Varying an antibody Fv against a Streptomyces SsgA family regulator

The starting design was an antibody Fv, modelled with its binding loops resting across strands and a proline-rich loop of its target, an SsgA family sporulation/cell division regulator from Streptomyces. All structures and binding outcomes here were computed, and none was tested by experiment.

Target sequence: MTTSRFTPNGFVLSSVTTVPTAGGPLKVMVVSMASASLTDYRLSTHDSPGRLALSADRLDLGGNVLLYLTRLSGCVEGVFCVTFTPDKLPMPPVIPPGVFLTRVEAEQALVTSDSIVARSLRLRAEPSPP

Starting design: VH: QVQLQESGPGLVKPSETLSLTCTVSGFSVSNYFSHWVRQAPGKGLEWLGVINGEGSTYYNTPFTSRLTISVDTSKNQFSLKLSSVTAADTAVYYCARQYFGVFDHWGQGTLVTVSS VL: EIVLTQSPDFQSVTPKEKVTITCRASQSVSTVLHWYQQKPDQSPKLLIKHATTLESGIPSRFSGSGSGTDFTLTINSLEAEDAATYYCQQFYTFPLTFGQGTKLEIK

Predicted starting complex, target first:
């Protein structure tokens, strides 16, 4: 998953856990948010004979957002770039109001939300890159 | 059967260091954020600070000069030291687990009295 | 620092009545506001998470509402066992803060 600008609201890094996958248990960070907005959102899958690419000019996640991530990277306020993994939890576990990240890349296992609103949503099936 | 249990001396002299340990079972402290909260007699709850499994901490502003929180992942414990105590530090001290942005489990609390 | 102000500080209530407790934040905490119950000589117990979500094992007579700065805990048909002090708590930004508490007693 990539986005040019990620603006969370009520971001709380909760814990590290495992989720079951076809390749065995996967260690993930669990993040909760009240809401979030993502600009130039793109999600692609790489684990099948083909690949699905989902994109939107804007994605708004509303209500009880949960993210299960193996990796999150981005540049805080466009300036200070960081990478987080389940092996190295950041401190503090909250993001202050109004803080945003740019050039965001995330490897995610699962996302849940009460609502998802997309602008200019596009879905494409593509062959997997080598 | 998530459980947290505070332990330590119930009486501390003024100017000395208050020292408490929270022993945890049913989960690993290395995977969760662990918190200390206190409550003076007849008063409300006050958040003291937090530690992760790697030993990184964040303290509430009034305590930054006096508070040390530490973790021992091999014993599944985390600890609190509060230096230079006064009567104002007399309180019930709770340890708590952070789970999905809430305190879902608390220890039973331990009263620490600061008395001259 | 976000100050949470509860109202009322104290209320004496007849069993079976509806009780409403409010929590007002000095600035928006979105929905990242939780409610705890504390009975005498006990540790706090989580009731409501994220403003509206009932914690597992909590009776359905408890409910939460609100977002932003104004939040409400409601007890529909008070039971004798509900006599306790209730705290709101924000987990929106550090430092974490609690409301001053609302003590409910049974008439």
């Amino acid at each position: 998953m990539t986005t040019s600008r990620f603006t969370p609201n009520g971001f709380v890094l909760s814990s590290v856990t495992t989720v079951p996958t076809a390749g065995g248990p996967l260690k993930v960070m669990v993040v909760s948010m009240a809401s979030a907005s993502l600009t130039d959102y793109r999600l692609s899958t790489h684990d099948s004979p083909g690949r699905l690419a989902l994109s939107a000019d804007r994605l708004d996640l509303g209500g009880n957002v949960l993210l299960y991530l193996t990796r999150l990277s981005g540049c805080v306020e466009g300036v200070f770039c960081v990478t987080f993994t389940p092996d190295k939890l950041p401190m503090p576990p909250v993001i202050p109001p109004g803080v945003f990240l740019t050039r965001v890349e995330a490897e995610q296992a699962l996302v849940t939300s009460d609502s998802i609103v997309a602008r200019s949503l596009r879905l494409r099936a593509e062959p997997s890159p080598p | 059967q998530v459980q947290l249990q505070e332990s330590g001396p119930g009486l501390v002299k003024p100017s000395e260091t208050l020292s408490l340990t929270c022993t945890v079972s049913g989960f690993s402290v290395s995977n969760y954020f662990s918190h200390w909260v206190r409550q003076a007699p007849g008063k409300g709850l006050e958040w003291l600070g937090v530690i992760n499994g790697e030993g990184s901490t964040y303290y509430n502003t009034p305590f930054t000069s006096r508070l040390t929180i530490s973790v021992d992942t091999s014993k599944n414990q985390f600890s609190l030291k509060l230096s230079s105590v006064t009567a104002a530090d007399t309180a019930v001290y709770y340890c708590a687990r952070q789970y999905f942005g809430v305190f879902d489990h608390w220890g039973q609390g331990t009263l620490v009295t600061v008395s001259s | 620092e976000i100050v949470l102000t509860q109202s009322p500080d104290f209320q004496s209530v007849t069993p079976k009545e509806k009780v409403t407790i409010t929590c007002r934040a000095s600035q928006s905490v979105s929905t990242v506001l939780h409610w705890y119950q504390q009975k005498p000589d006990q540790s706090p117990k989580l009731l409501i998470k994220h403003a509206t979500t009932l914690e597992s094992g909590i009776p359905s007579r408890f409910s939460g509402s609100g977002s932003g700065t104004d939040f409400t805990l409601t007890i529909n048909s008070l039971e004798a066992e509900d006599a306790a002090t209730y705290y709101c708590q924000q987990f929106y930004t550090f430092p974490l803060t609690f409301g001053q508490g609302t003590k409910l007693e049974i008439k």

Binder residues carry the prefix H: for the heavy chain or L: for the light chain, and target residues carry none. Numbering runs sequentially along each chain and follows no antibody scheme.

On the strand side, H:N31, H:Q98 and H:F100 made hydrogen bonds to the stretch from L13 to V16. On the loop side, H:F33, H:V50, H:N52, H:S56 and H:Y58 gathered around M91. The light chain reached N9, G10, V12 and the loop beyond M91, largely through aromatic side chains. Each step made one change to the best design so far, called the incumbent, and was judged against it.

The first step was H:E54R, in CDR-H2, where the glutamate only grazed D87, K88 and L89. Per the model, the change probably lowered affinity for the target by a wide margin. No reliable bound structure emerged. The change reversed a charge beside K88, so repulsion is a possible cause, although such faint contacts explain little.

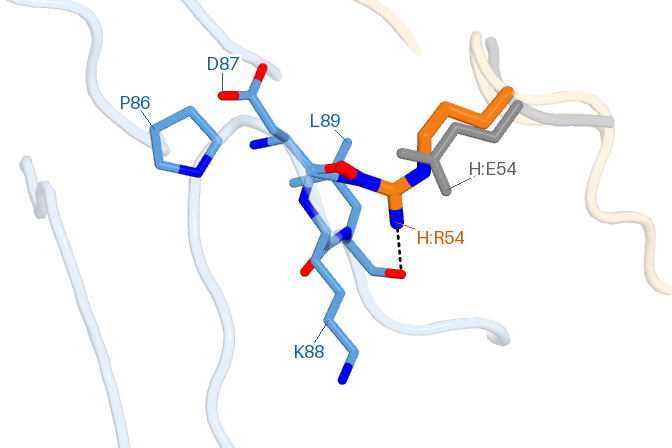
H:E54R beside target D87, K88 and L89, with the old side chain in gray, the new one in orange and target residues in blue. The close-ups each come from a single predicted structure, whose polar contacts are dashed; the text follows the consensus of the predictions, so the two can differ.

Next came H:G101M, at a CDR-H3 glycine in light contact with V12, S14 and S32. When binding was assessed, the variant was predicted to bind much less strongly than the incumbent. Its placement on the target was uncertain. Glycine fits tight spaces and allows backbone angles that other residues resist, and methionine may have forfeited either advantage.

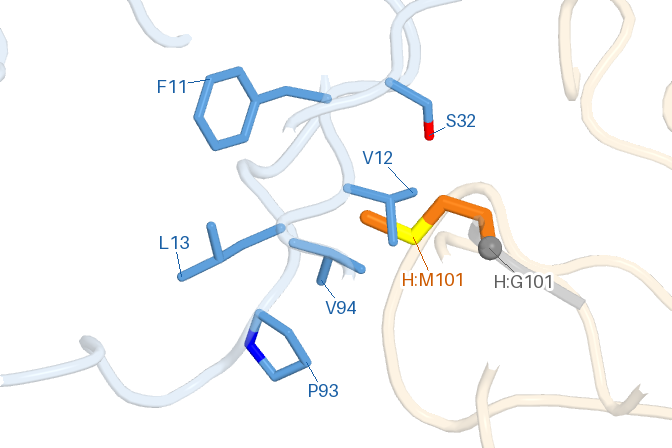
H:G101M, overlaid on the incumbent's pose, with target V12, L13, S32 and V94.

H:V50P replaced a CDR-H2 valine that lay against M91. Computed binding strength seemed far lower than for the incumbent, and the new contacts could not be read with confidence. Proline alters the side chain's shape and removes a backbone hydrogen bond donor, so it plausibly disturbed a close fit around the methionine.

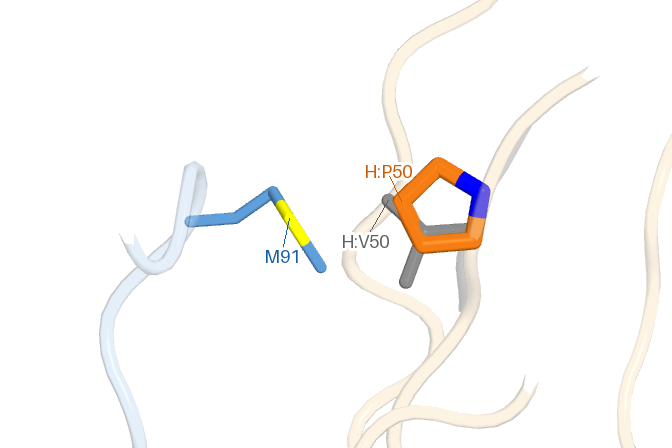
H:V50P and target M91, with the variant laid onto the incumbent's pose.

In CDR-L1, L:S30I changed a serine that hydrogen bonded to N9. All told, the variant was predicted to bind the target much more weakly. The model settled on no dependable arrangement. An isoleucine side chain cannot hydrogen bond, which likely deprived the N9 amide of a polar partner.

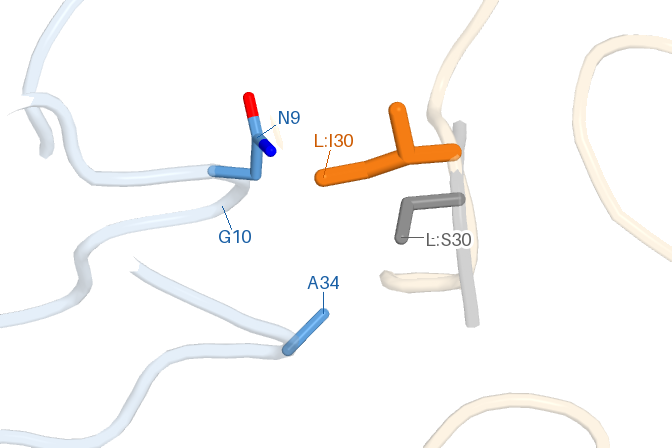
L:S30I near target N9, G10 and A34.

H:N31T altered a CDR-H1 asparagine that rested on V16 and shared a backbone-to-backbone hydrogen bond with it. The change rendered the binder less potent in the prediction, though the drop was smaller than in the preceding steps. Its bound geometry remained unresolved. Threonine branches close to the main chain and may have shifted the backbone on which that bond depended.

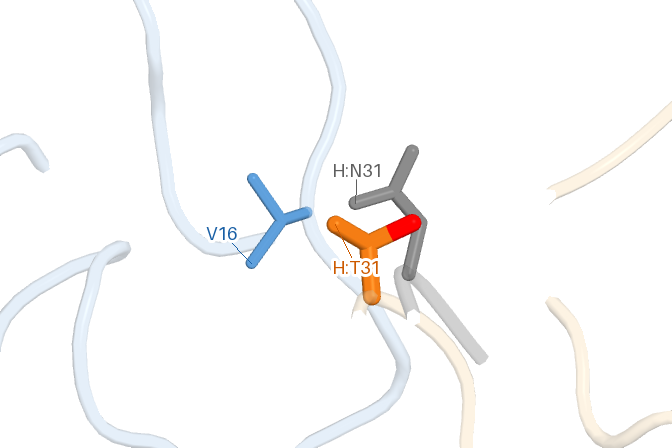
H:N31T next to target V16.

H:F33L changed another CDR-H1 residue, whose ring touched L13 and S14 on the strand and L89, M91 and P93 in the loop. According to the model, it probably cut affinity sharply. No trustworthy complex was obtained. Leucine is also hydrophobic, but it presumably lacked the broad, flat face needed to span both parts of the site.

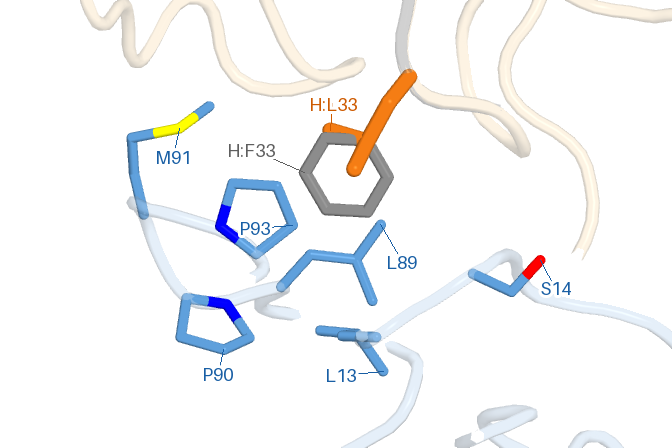
H:F33L, superposed on the incumbent's pose, among target L13, S14, L89, M91 and P93.

H:N52F replaced a CDR-H2 asparagine that hydrogen bonded to the L89 backbone and leaned on M91. In the computed assessment, the variant bound far less strongly than the incumbent, and it could not be positioned reliably. A large nonpolar ring may have been hard to accommodate against the polar backbone of the target loop.

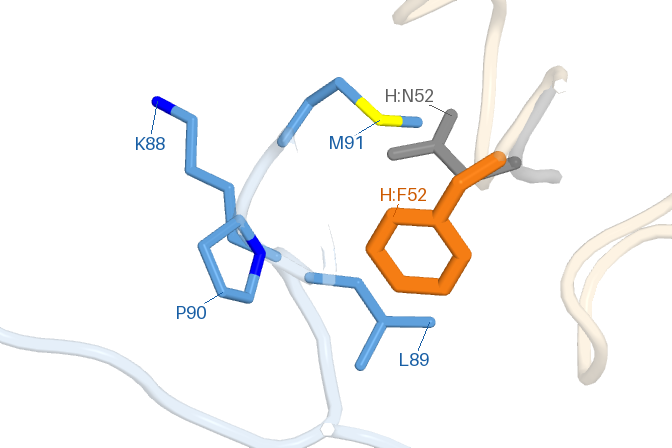
H:N52F, overlaid on the incumbent's pose, beside target K88, L89, P90 and M91.

The neighbouring change, H:I51N, involved an isoleucine that scarcely reached M91. Predicted binding strength appeared far below the incumbent's. There was no firm pose to inspect, and the slight original contact does not explain the loss. This position usually faces into the antibody domain, so a polar residue might have unsettled the support for CDR-H2.

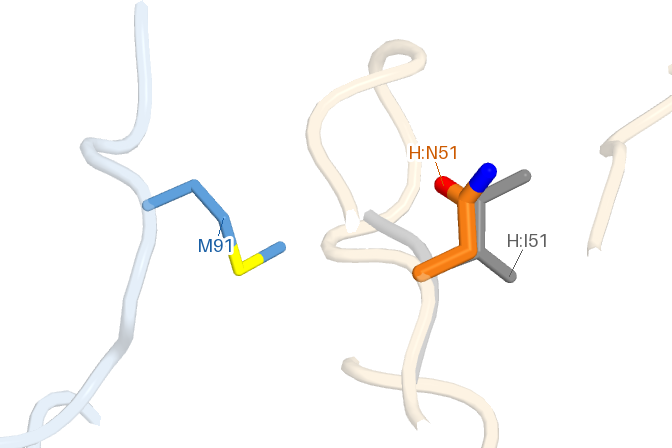
H:I51N and target M91, shown in the incumbent's pose.

With the starting design still the incumbent, H:F100L changed a CDR-H3 phenylalanine whose ring lay on V30 and whose backbone hydrogen bonded to S14. Overall, the variant was predicted to bind much more strongly, and it became the incumbent. H:L100 kept the bond to S14 but gave up the contact with V30. The contacts alone do not account for the gain; perhaps the smaller side chain let the loop sit more comfortably against the strands.

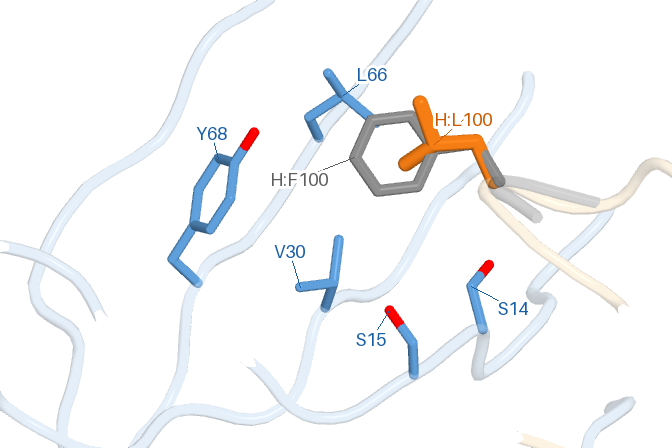
H:F100L with target S14, S15, V30, L66 and Y68.

On that new background, H:S56W replaced a CDR-H2 serine that touched M91. The change made the binder far less potent at binding, as modelled, and left its position in doubt. Several binder residues already surrounded M91, so there was probably too little room for an indole ring.

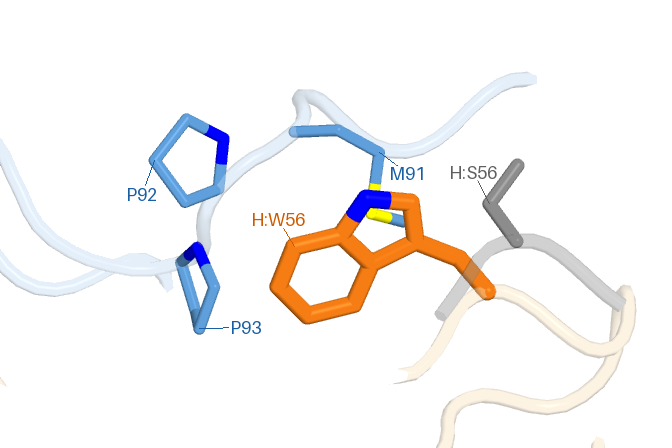
H:S56W near target M91, P92 and P93.

L:V32L lengthened a CDR-L1 valine that only brushed G10 and A34. Per the model, it probably boosted affinity, and it was carried forward alongside H:F100L. The leucine now packed against G10, while a hydrogen bond from the H:G101 backbone to S14 was lost. A target glycine leaves its backbone exposed, and the extra reach of leucine may have covered that surface well enough to outweigh the lost bond.

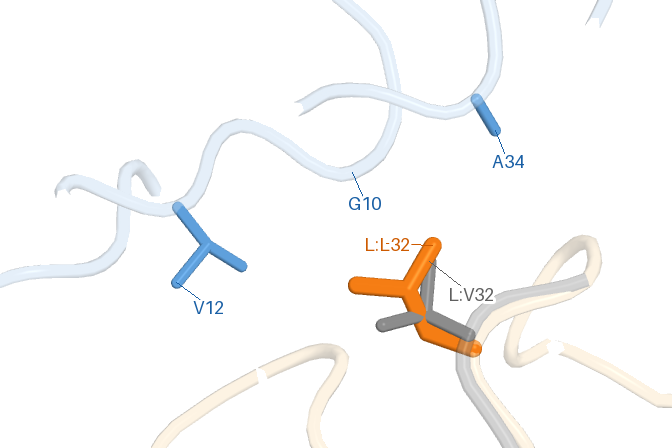
L:V32L beside target G10, V12 and A34.

H:V50W returned to the valine lying against M91. Assessed for binding, this variant was expected to hold the target far less strongly than the incumbent. The prediction gave no clear binding mode. Tryptophan is much bulkier than valine and likely crowded the methionine, which fits the idea of a space with strict shape requirements.

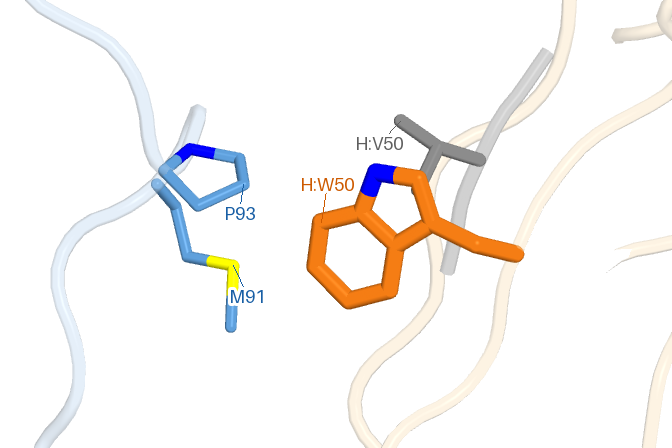
H:V50W with target M91 and P93.

L:S30R put arginine in place of the serine bonded to N9. Modelled binding strength seemed much lower than for the incumbent, with no well-defined complex. Arginine can donate hydrogen bonds, but it does so from the end of a long, charged chain. Taken with the isoleucine result, this suggests that the position needed a side chain both small and polar.

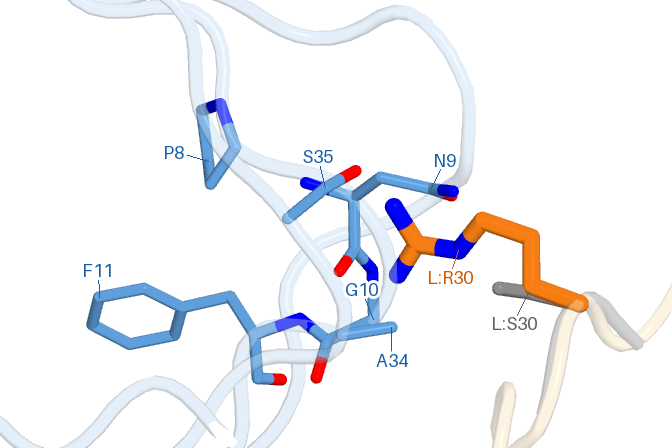
L:S30R, laid onto the incumbent's pose, near target P8, N9, G10 and A34.

H:V50A trimmed the valine next to M91 down to a methyl group. All told, the variant bound far more weakly in the model, and its contacts could not be established. Alanine may have left a gap beside the methionine, so too little volume appeared to be a problem here as well as too much.

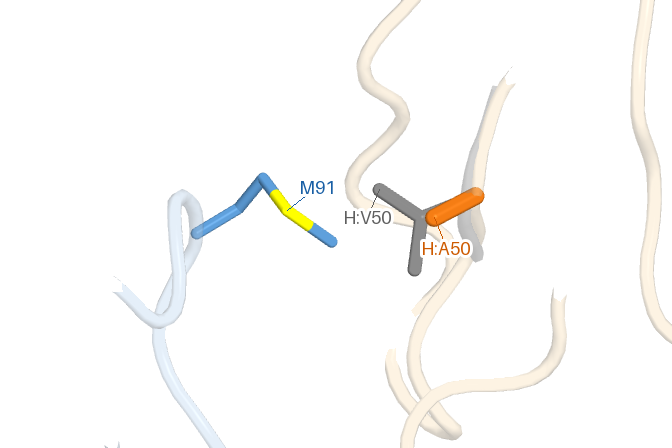
H:V50A and target M91, superposed on the incumbent's pose.

H:E54D shortened the glutamate, which in the incumbent made only glancing contact with D87 and K88. The change rendered the binder less potent by prediction. The aspartate instead just reached L89. Keeping the negative charge was not enough, so the length of glutamate may also have mattered near K88, though these marginal contacts leave the reason uncertain.

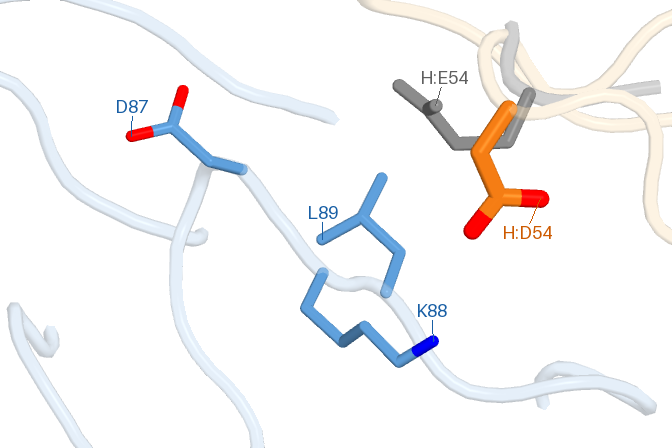
H:E54D beside target D87, K88 and L89.

H:V50L exchanged the valine against M91 for a side chain one carbon larger. The model indicated that this probably lowered affinity greatly. The leucine touched P93 as well as M91, but H:Y58 lost its own contact with M91. Leucine may therefore have rearranged a cluster that already fitted well, a reminder that gaining a contact at one residue can cost another elsewhere.

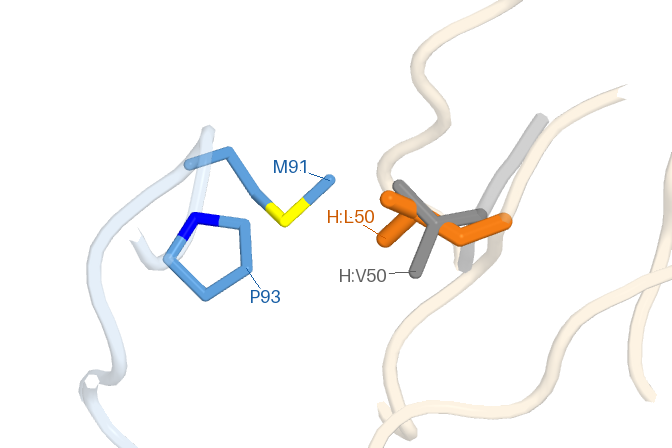
H:V50L with target M91 and P93.

The best design overall was H:F100L/L:V32L, which was predicted to bind far more strongly than the start.

Final design: VH: QVQLQESGPGLVKPSETLSLTCTVSGFSVSNYFSHWVRQAPGKGLEWLGVINGEGSTYYNTPFTSRLTISVDTSKNQFSLKLSSVTAADTAVYYCARQYLGVFDHWGQGTLVTVSS VL: EIVLTQSPDFQSVTPKEKVTITCRASQSVSTLLHWYQQKPDQSPKLLIKHATTLESGIPSRFSGSGSGTDFTLTINSLEAEDAATYYCQQFYTFPLTFGQGTKLEIK

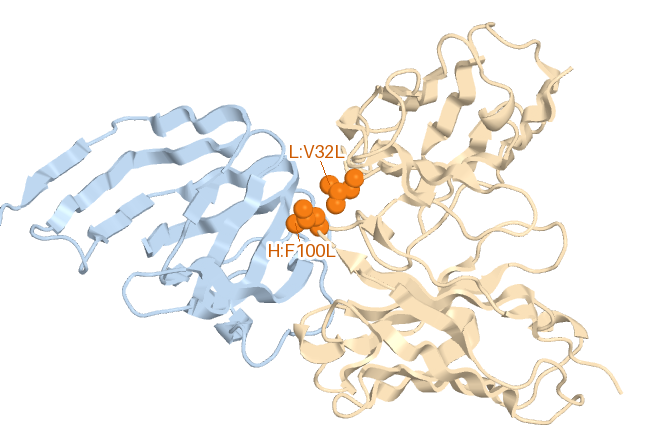
The whole final complex, with the target in pale blue, the binder in pale orange and the side chains of H:L100 and L:L32 as orange spheres.

For this target, the predictions favor a binder that holds the strands and the proline-rich loop together. Along the strand, the final model had hydrogen bonds from H:N31 to V16, H:Q98 to L13 and H:L100 to S14, with H:Y32 against S15. The aromatic H:F33 bridged to the loop, where H:V50, H:N52, H:S56 and H:Y58 enclosed M91, although H:N52 no longer showed its bond to L89. The rings of L:F91, L:Y92 and L:F94 covered the region from N9 to V12 and the loop beyond M91, but they were never varied, so their role rests on modelled contacts alone.

The predictions prefer leucine at H:100, where it lay against L66 in the final complex, and at L:32, where it reached G10. They also favor keeping valine at H:50, a small polar serine at L:30 facing N9, and asparagine at H:31. They argue against adding bulk around M91, shrinking H:V50 or removing the ring of H:F33. Nor should lightly contacting positions be assumed free to vary, since every replacement tried for H:I51, H:E54 and H:G101 lowered predicted binding.